Target, a PIN domain-containing protein from Actinomycetota: MSRLDPPKVLVDASALRALVDPDHPGYDDIVAVYRDLVEQYRREQVLLVAVDDHLKPLDLGGSPADWQWLRWWLVRPRAGVLAPIDPLRVGFQHRRAAERLSGAGVPLDVALTLVMCRREHVARVLTLDDRLDGYDLDLVPLTAPATPAE

Starting binder, an 80-residue minibinder: RGHKPARAFLDFLPMILELARTPEQALEVYDFAIRYLRQVIREARREGSPAAEELEESLKAVEGARERYRRFVEEVRRNA

Backbone model:
């Protein structure tokens, strides 16, 4: 692994919904982890990604203005490098794979997350969605790291 | 409601500003924040939301912070 390829952490739909709502019961937990991840991003220790479909404003119930700050800071390359979360476009073959998982009973947004984590080699997900448990992903803040014997 | 993401944005604004690598990037962050807040305030007033007054105070604070930052950058460059 080269030093130009730090590990990716995916920010899922549940985390995105919490990040924009200070009254969300998971807000403090999500913000604490996100703040730490952004510091690691500043130090070039991680990359942050999100599935573009999970950034749609209609799913969050907010006004279009509310999503402009999130969208502009995620997808505005000309404004510079201030948007730590890189949006991932879902290609045709990966959308079909997610739809097949959805047809097998996996909720579609979980299926999209799983397919894109596999494509991008993501091992860690910033999430409040326990439906991701059991898919060999490190879920933060939901899953406390195992405390190994020293 | 349309003001909740604005409150979250204001919590993140210092962190976003720390990501700026040049004074010009920091001023772009302030300019975006001001445009965003003005738009949210307009929407809150159309809805009759009581959040509009609180958001206007936040906008004034951000505008003041931008002007103080601009003056600081100008002073540093004059004395360099």

The site on the target comprised helical residues L19, V20, Y27, V31, Y34, R35, V38, E39, Y41, R42, D66, Q68, W69, W72 and W73, together with loop residues D21, P22, D23, L82 and P84. The binder met this mix of aromatic, aliphatic and charged side chains with its first two helices. All structures and outcomes were computed, and none was measured in a laboratory. Mutations refer to the binder, and each step was compared with the parent sequence, the best design up to that point.

With F12N, the predicted hold of the binder on the target tightened. In helix 1, F12 had packed against target L19, V31, Y34 and W69. The smaller asparagine instead hydrogen-bonded to target Y27 and R35 and lay against W73, while the adjacent binder D11 gained a salt bridge to R35. These polar partners apparently suited an amide better than a phenyl ring. F12N was carried forward.

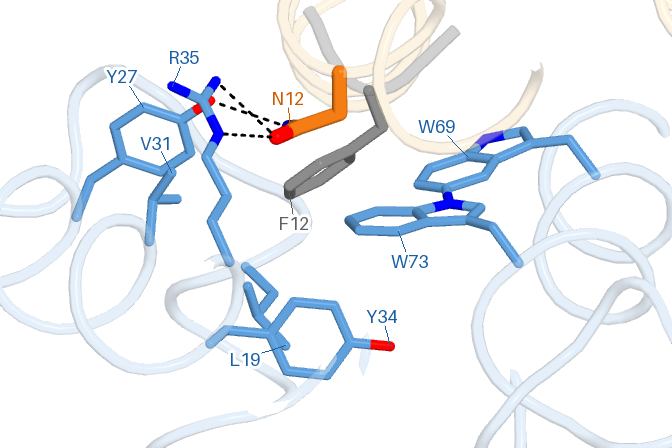
F12N among target L19, Y27, V31, Y34, R35, W69 and W73, with the old side chain in gray, the new one in orange and target residues in blue. Throughout, dashed lines are the polar contacts of just the one model drawn; the text follows the consensus of the predictions, so the two can differ.

Judged against the parent sequence, F9H conferred greatly diminished predicted binding. F9, in helix 1, had rested on target W69, and the variant could not be placed reliably on the target. Histidine is smaller and more polar, and may have been a poor partner for the tryptophan. F9 was kept.

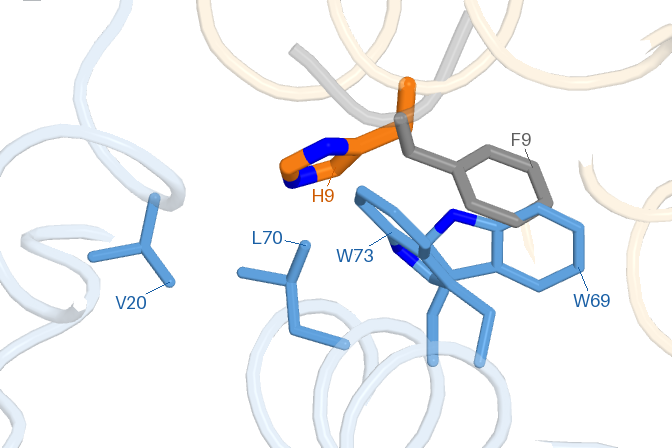
F9H with target V20, W69, L70 and W73.

Relative to the parent sequence, Q25I was expected to bind worse. Q25, in helix 2, had only grazed target V81 and L82. Isoleucine packed on target G80 and V81, but binder E18 lost its backbone hydrogen bond with target R42. The added packing at this edge possibly came at the expense of helix 1, and the mutation was dropped.

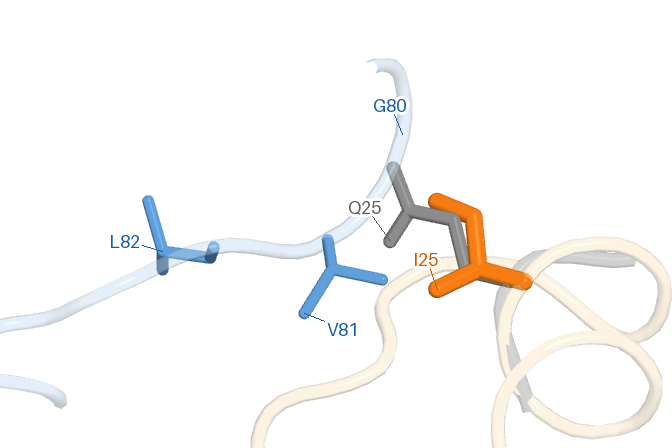
Q25I beside target G80, V81 and L82.

For I16S, modelled binding was likely weaker than that of the parent sequence. Serine replaced the packing of I16, in helix 1, on target W73 with a hydrogen bond to the same residue, and binder M15 also lost contact with W73. That bond seemingly did not compensate for the missing nonpolar surface, and I16 was retained.

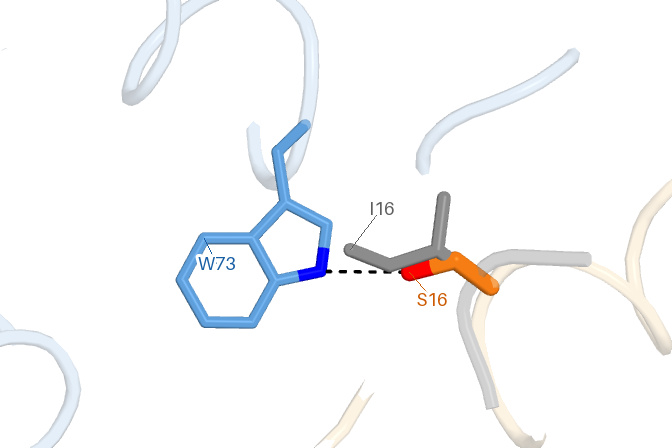
I16S next to target W73.

I16A+R21E was evaluated next, and the prediction was strongly unfavorable. No dependable pose emerged. Alanine removed most of the side chain that had met target W73, while the second mutation reversed the charge of a binder loop residue with no persistent target contact. Lost packing was a plausible cause, but the two effects were not separated. Neither mutation was kept.

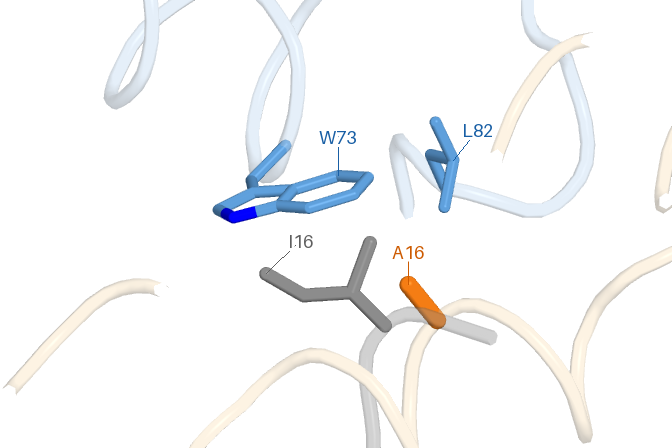
I16A with target W73 and L82.

With Y36R, the binder was predicted to grip the target more tightly. Y36, in helix 2, had packed on target A65, D66 and W69 and hydrogen-bonded to the last two. Arginine stayed against W69 and both packed on and hydrogen-bonded to target Q68. Helix 1 also gained packing, from binder A6, A8 and F9 onto target W69, P22 and W73, respectively. A flexible cation suits a tryptophan face and may have let both helices settle more closely. Y36R joined F12N in the parent sequence.

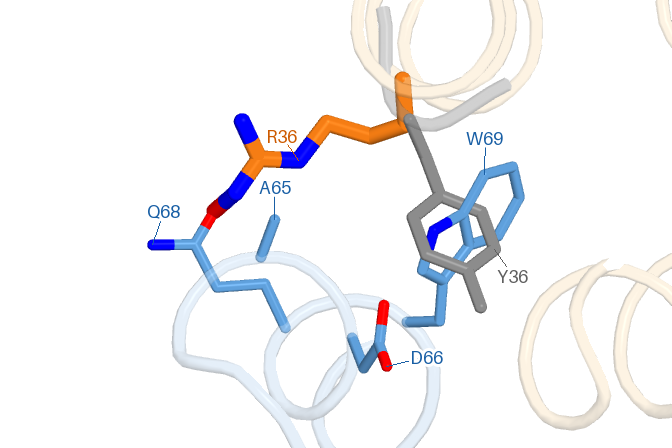
Y36R with target A65, D66, Q68 and W69.

Compared with this parent sequence, E18G sharply reduced predicted binding. E18, in helix 1, had lain close to the like charge of target E39, but it had also packed on target R42 and shared a backbone hydrogen bond with it. The variant's placement was uncertain. Any relief of repulsion was presumably outweighed by lost packing or by glycine's tendency to destabilize helices, and E18 stayed.

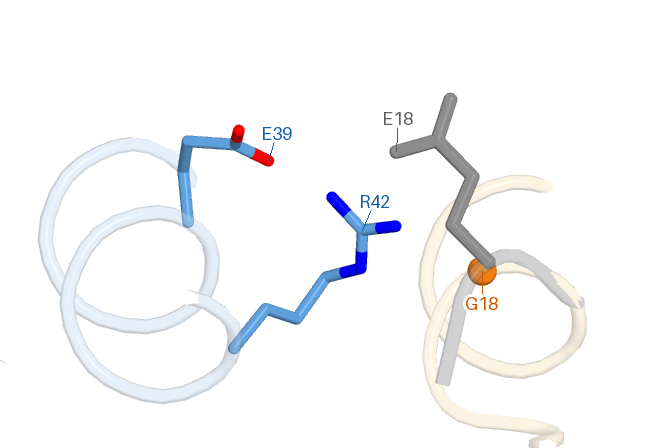
E18G laid onto the earlier design's pose, near target E39 and R42.

R1K+L19F was expected to bind far worse than the parent sequence. Binder L19, in helix 1, had sat among target V38, Y41, R42, L82 and P84, and phenylalanine retained all of these except R42. At the N-terminus, lysine brushed target D66, where arginine had made no consistent contact. The rigid ring may have fitted the pocket poorly, although its effect was not isolated. The pair was discarded.

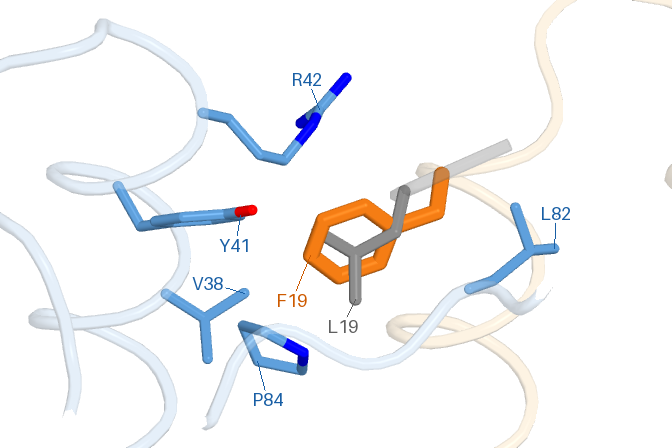
L19F among target V38, Y41, R42, L82 and P84.

For L19V+E28L, computed binding was likely much weaker, and no convincing complex was obtained. Valine shortened the side chain that had filled the pocket around target V38 and Y41, while leucine removed a helix 2 charge that had only skimmed target W72 and G80. An underfilled pocket was one possibility, but either mutation could have contributed. The parent sequence was unchanged.

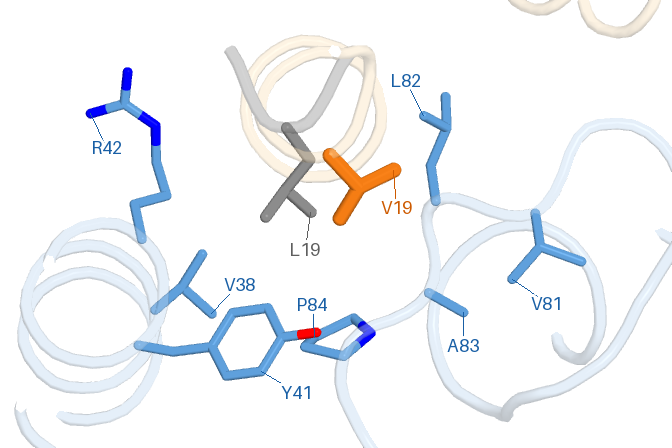
L19V laid onto the earlier design's pose, with target V38, Y41, R42, V81, L82, A83 and P84.

The prediction for R7V was strongly unfavorable. R7, in helix 1, had packed on target P22 and formed a salt bridge with D23, whereas valine made no lasting contact. The binder shifted, losing the salt bridge from its K4 to target D21 and the packing of its A8 and M15 on target P22 and W73. The long, basic side chain therefore appeared to anchor helix 1 to the acidic loop, and it was retained.

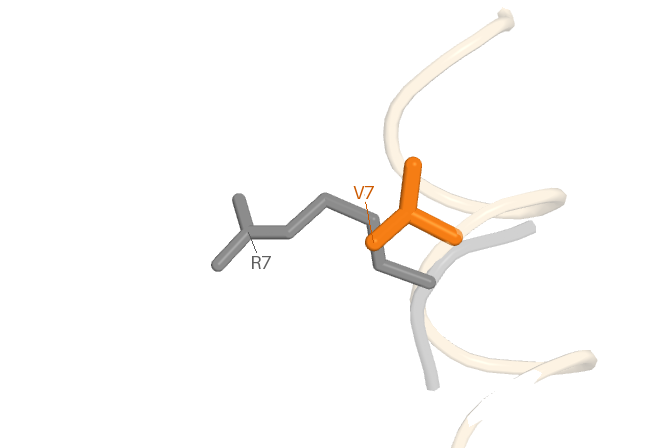
R7V with the old binder laid onto the new pose, where no target residue was close enough to be drawn.

With I16L, the modelled hold on the target loosened. Leucine still packed on target W73, but binder M15 lost that contact, and binder E18 lost both its packing and its backbone hydrogen bond with target R42. Because the two isomers differ in branching, shape as well as hydrophobicity seemed to matter here. I16 was kept.

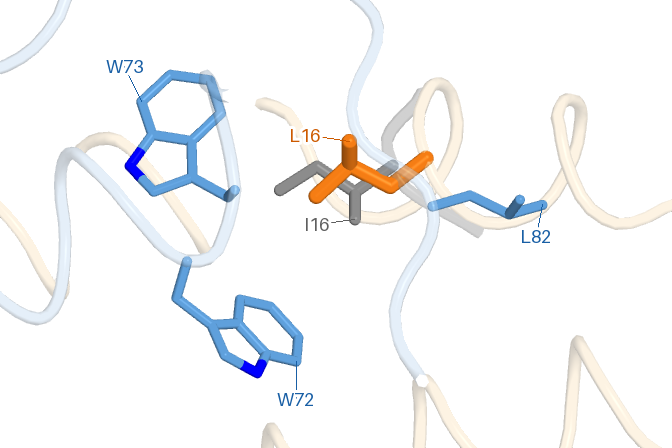
I16L with target W72, W73 and L82.

Judged against the parent sequence, P5M conferred essentially no change in predicted binding. P5, early in helix 1, had packed on target D66 and W69, and methionine reached V20 and L60 as well. Binder R36 gained a salt bridge to target D66, but binder K4 lost its bridge to target D21. The gains and losses may have cancelled, and the mutation was not adopted.

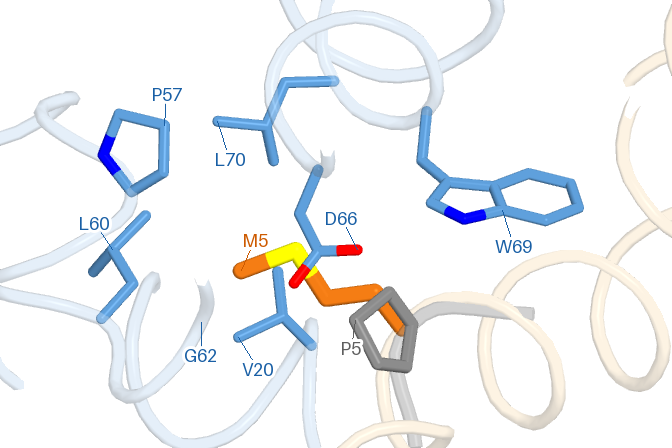
P5M with target V20, P57, L60, G62, D66, W69 and L70.

Relative to the parent sequence, A8T+Q25R was predicted to bind much worse. The variant had no trustworthy pose. A8, in helix 1, had fitted against target V20 and P22, while Q25 had made only marginal contact with target V81 and L82. A branched threonine might have crowded the first site, but the new charge at the second could not be excluded as a cause. Both mutations were set aside.

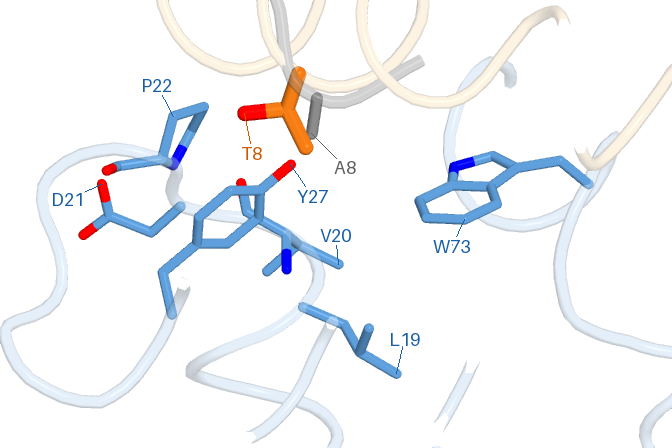
A8T laid onto the earlier design's pose, with target L19, V20, D21, P22, Y27 and W73.

For F32Q, computed binding was likely about equal to that of the parent sequence. F32, in helix 2, had packed on target W69 and W72. Glutamine gave up W69 but packed on and hydrogen-bonded to W72, which binder R36 now also touched. An aromatic ring thus seemed dispensable here, although the mutation was not carried forward.

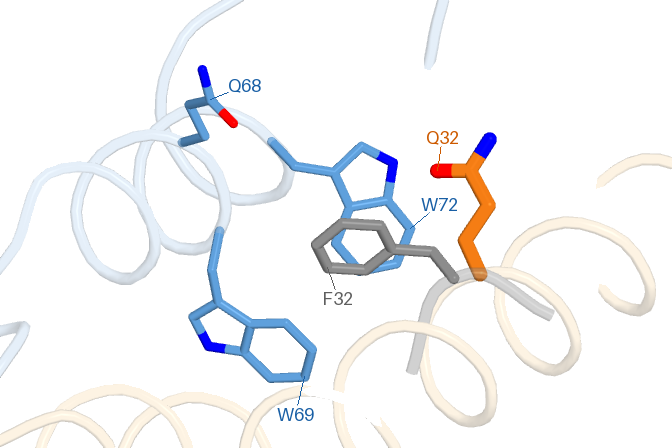
F32Q with target Q68, W69 and W72.

R1S+F32E was assessed, and the prediction was favorable. Glutamate, like glutamine before it, packed on target W72 without W69, and binder R36 again gained contact with W72. Serine lightly touched target D66, and binder M15 lost its packing on target W73. The glutamate might have steadied R36 one helical turn away, but the contacts did not explain the gain, and neither mutation was tested alone. Both entered the parent sequence.

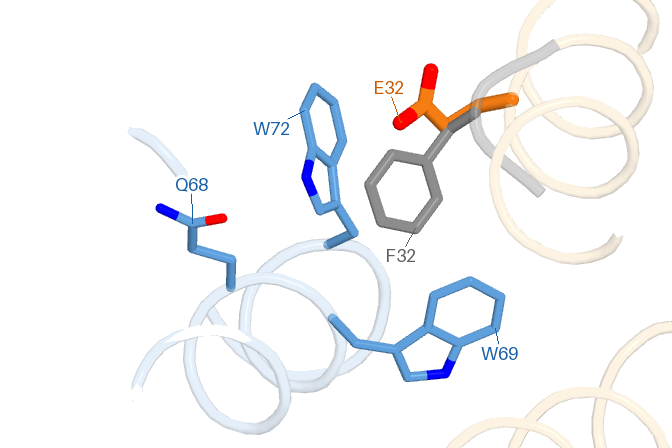
F32E with target Q68, W69 and W72.

With S1R+M15G, the predicted hold on the target loosened greatly, and the binding pose became uncertain. Glycine removed a helix 1 side chain that had spanned target Y34, R35 and V38, while arginine replaced the serine that had grazed target D66. Since earlier parent sequences had tolerated R1, lost methionine packing or a weakened helix was the likelier cause, though this was not tested separately. Neither mutation was kept.

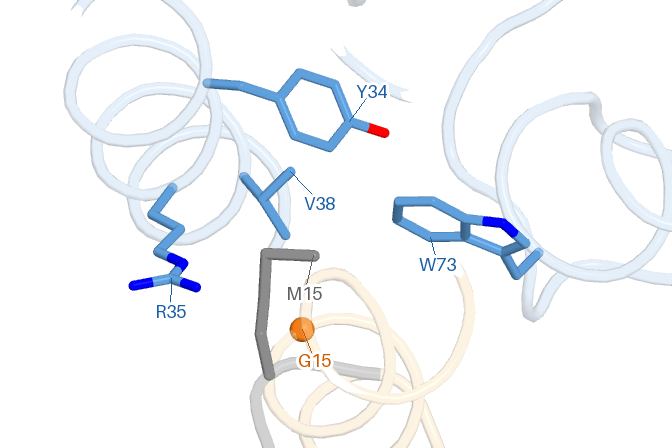
M15G laid onto the earlier design's pose, with target Y34, R35, V38 and W73.

Against the parent sequence, I16N conferred markedly diminished predicted binding. The isoleucine that had packed on target W73 became a polar amide, and no reliable complex resulted. Together with the serine and leucine variants, this suggested a need for both the nonpolar surface and the shape of isoleucine, which was retained.

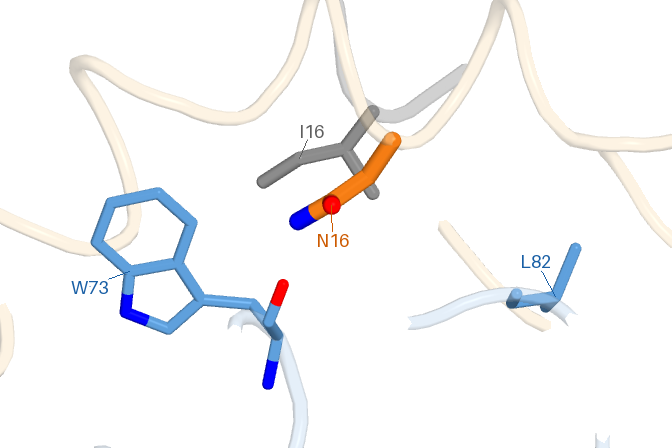
I16N laid onto the earlier design's pose, with target W73 and L82.

A8F was expected to bind far worse than the parent sequence. Alanine had packed on target V20 and P22, whereas phenylalanine met target L19 and L74. New contacts appeared elsewhere, but binder K4 and D11 lost their salt bridges to target D23 and R35, and binder N12 left target W73. The bulky ring probably displaced helix 1 from a closely fitting surface, and the mutation was dropped.

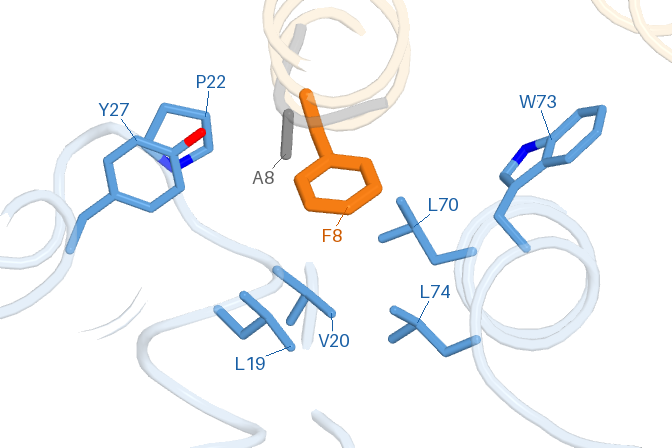
A8F with target L19, V20, P22, Y27, L70, W73 and L74.

For P5R+R36F, modelled binding was likely much weaker than that of the parent sequence. Arginine at position 5 formed a salt bridge with target D66 but gave up proline's packing and backbone hydrogen bond with W69. Phenylalanine at position 36 kept target W69 and lost W72. Reduced contact with the tryptophans may have outweighed the new salt bridge, although the individual effects were unresolved. The pair was not adopted.

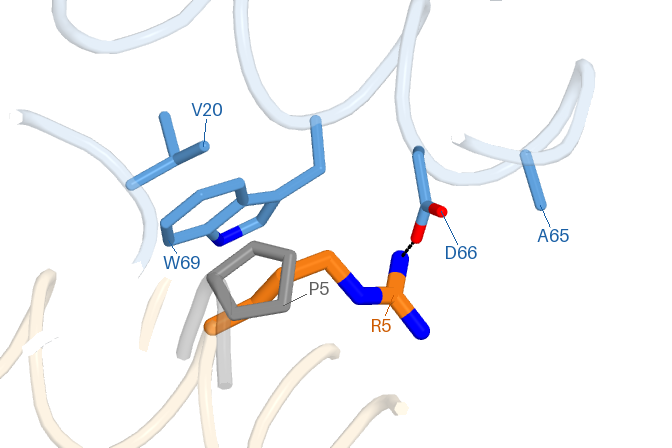
P5R with target V20, A65, D66 and W69.

The best design overall carried R1S+F12N+F32E+Y36R. It was predicted to bind far better than the starting binder, and its interface was modelled with confidence.

Final binder: SGHKPARAFLDNLPMILELARTPEQALEVYDEAIRRLRQVIREARREGSPAAEELEESLKAVEGARERYRRFVEEVRRNA

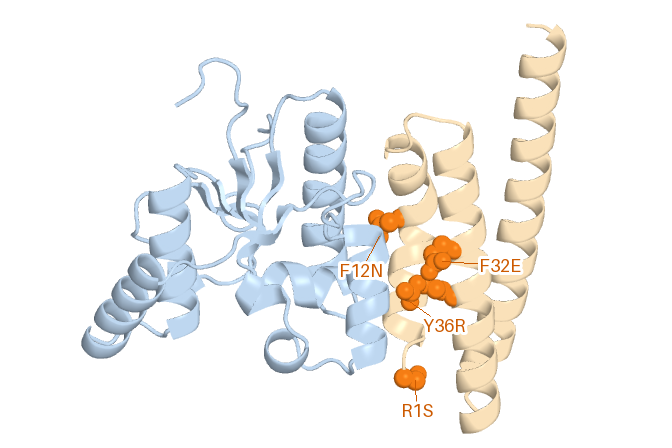
The whole final complex, with the target in pale blue, the binder in pale orange and side chains that differ from the start as orange spheres.

Overall, the predictions favored an interface carried mainly by helix 1. At its start, basic binder residues K4 and R7 paired with the target's acidic D21/D23 loop, and a small residue at position 8 fitted against target V20 and P22. Phenylalanine at position 9 and isoleucine at position 16 were preferred against the target's W69/W73 surface. Position 12 favored asparagine, which joined binder D11 in polar contacts with target Y27 and R35. Binder M15 and L19 supplied flexible nonpolar packing around target Y34, V38 and Y41, although both were varied only in double mutants. On helix 2, the predictions favored arginine at position 36 against target W69 and W72, and accepted glutamine or glutamate at position 32.

The changes to avoid, by these predictions, were loss of the basic side chain at position 7, bulk at position 8, histidine at position 9, polar or differently branched residues at position 16, and glycine at position 18. Extra hydrophobic contact at positions 5 and 25 brought no predicted benefit and coincided with the loss of polar contacts along helix 1.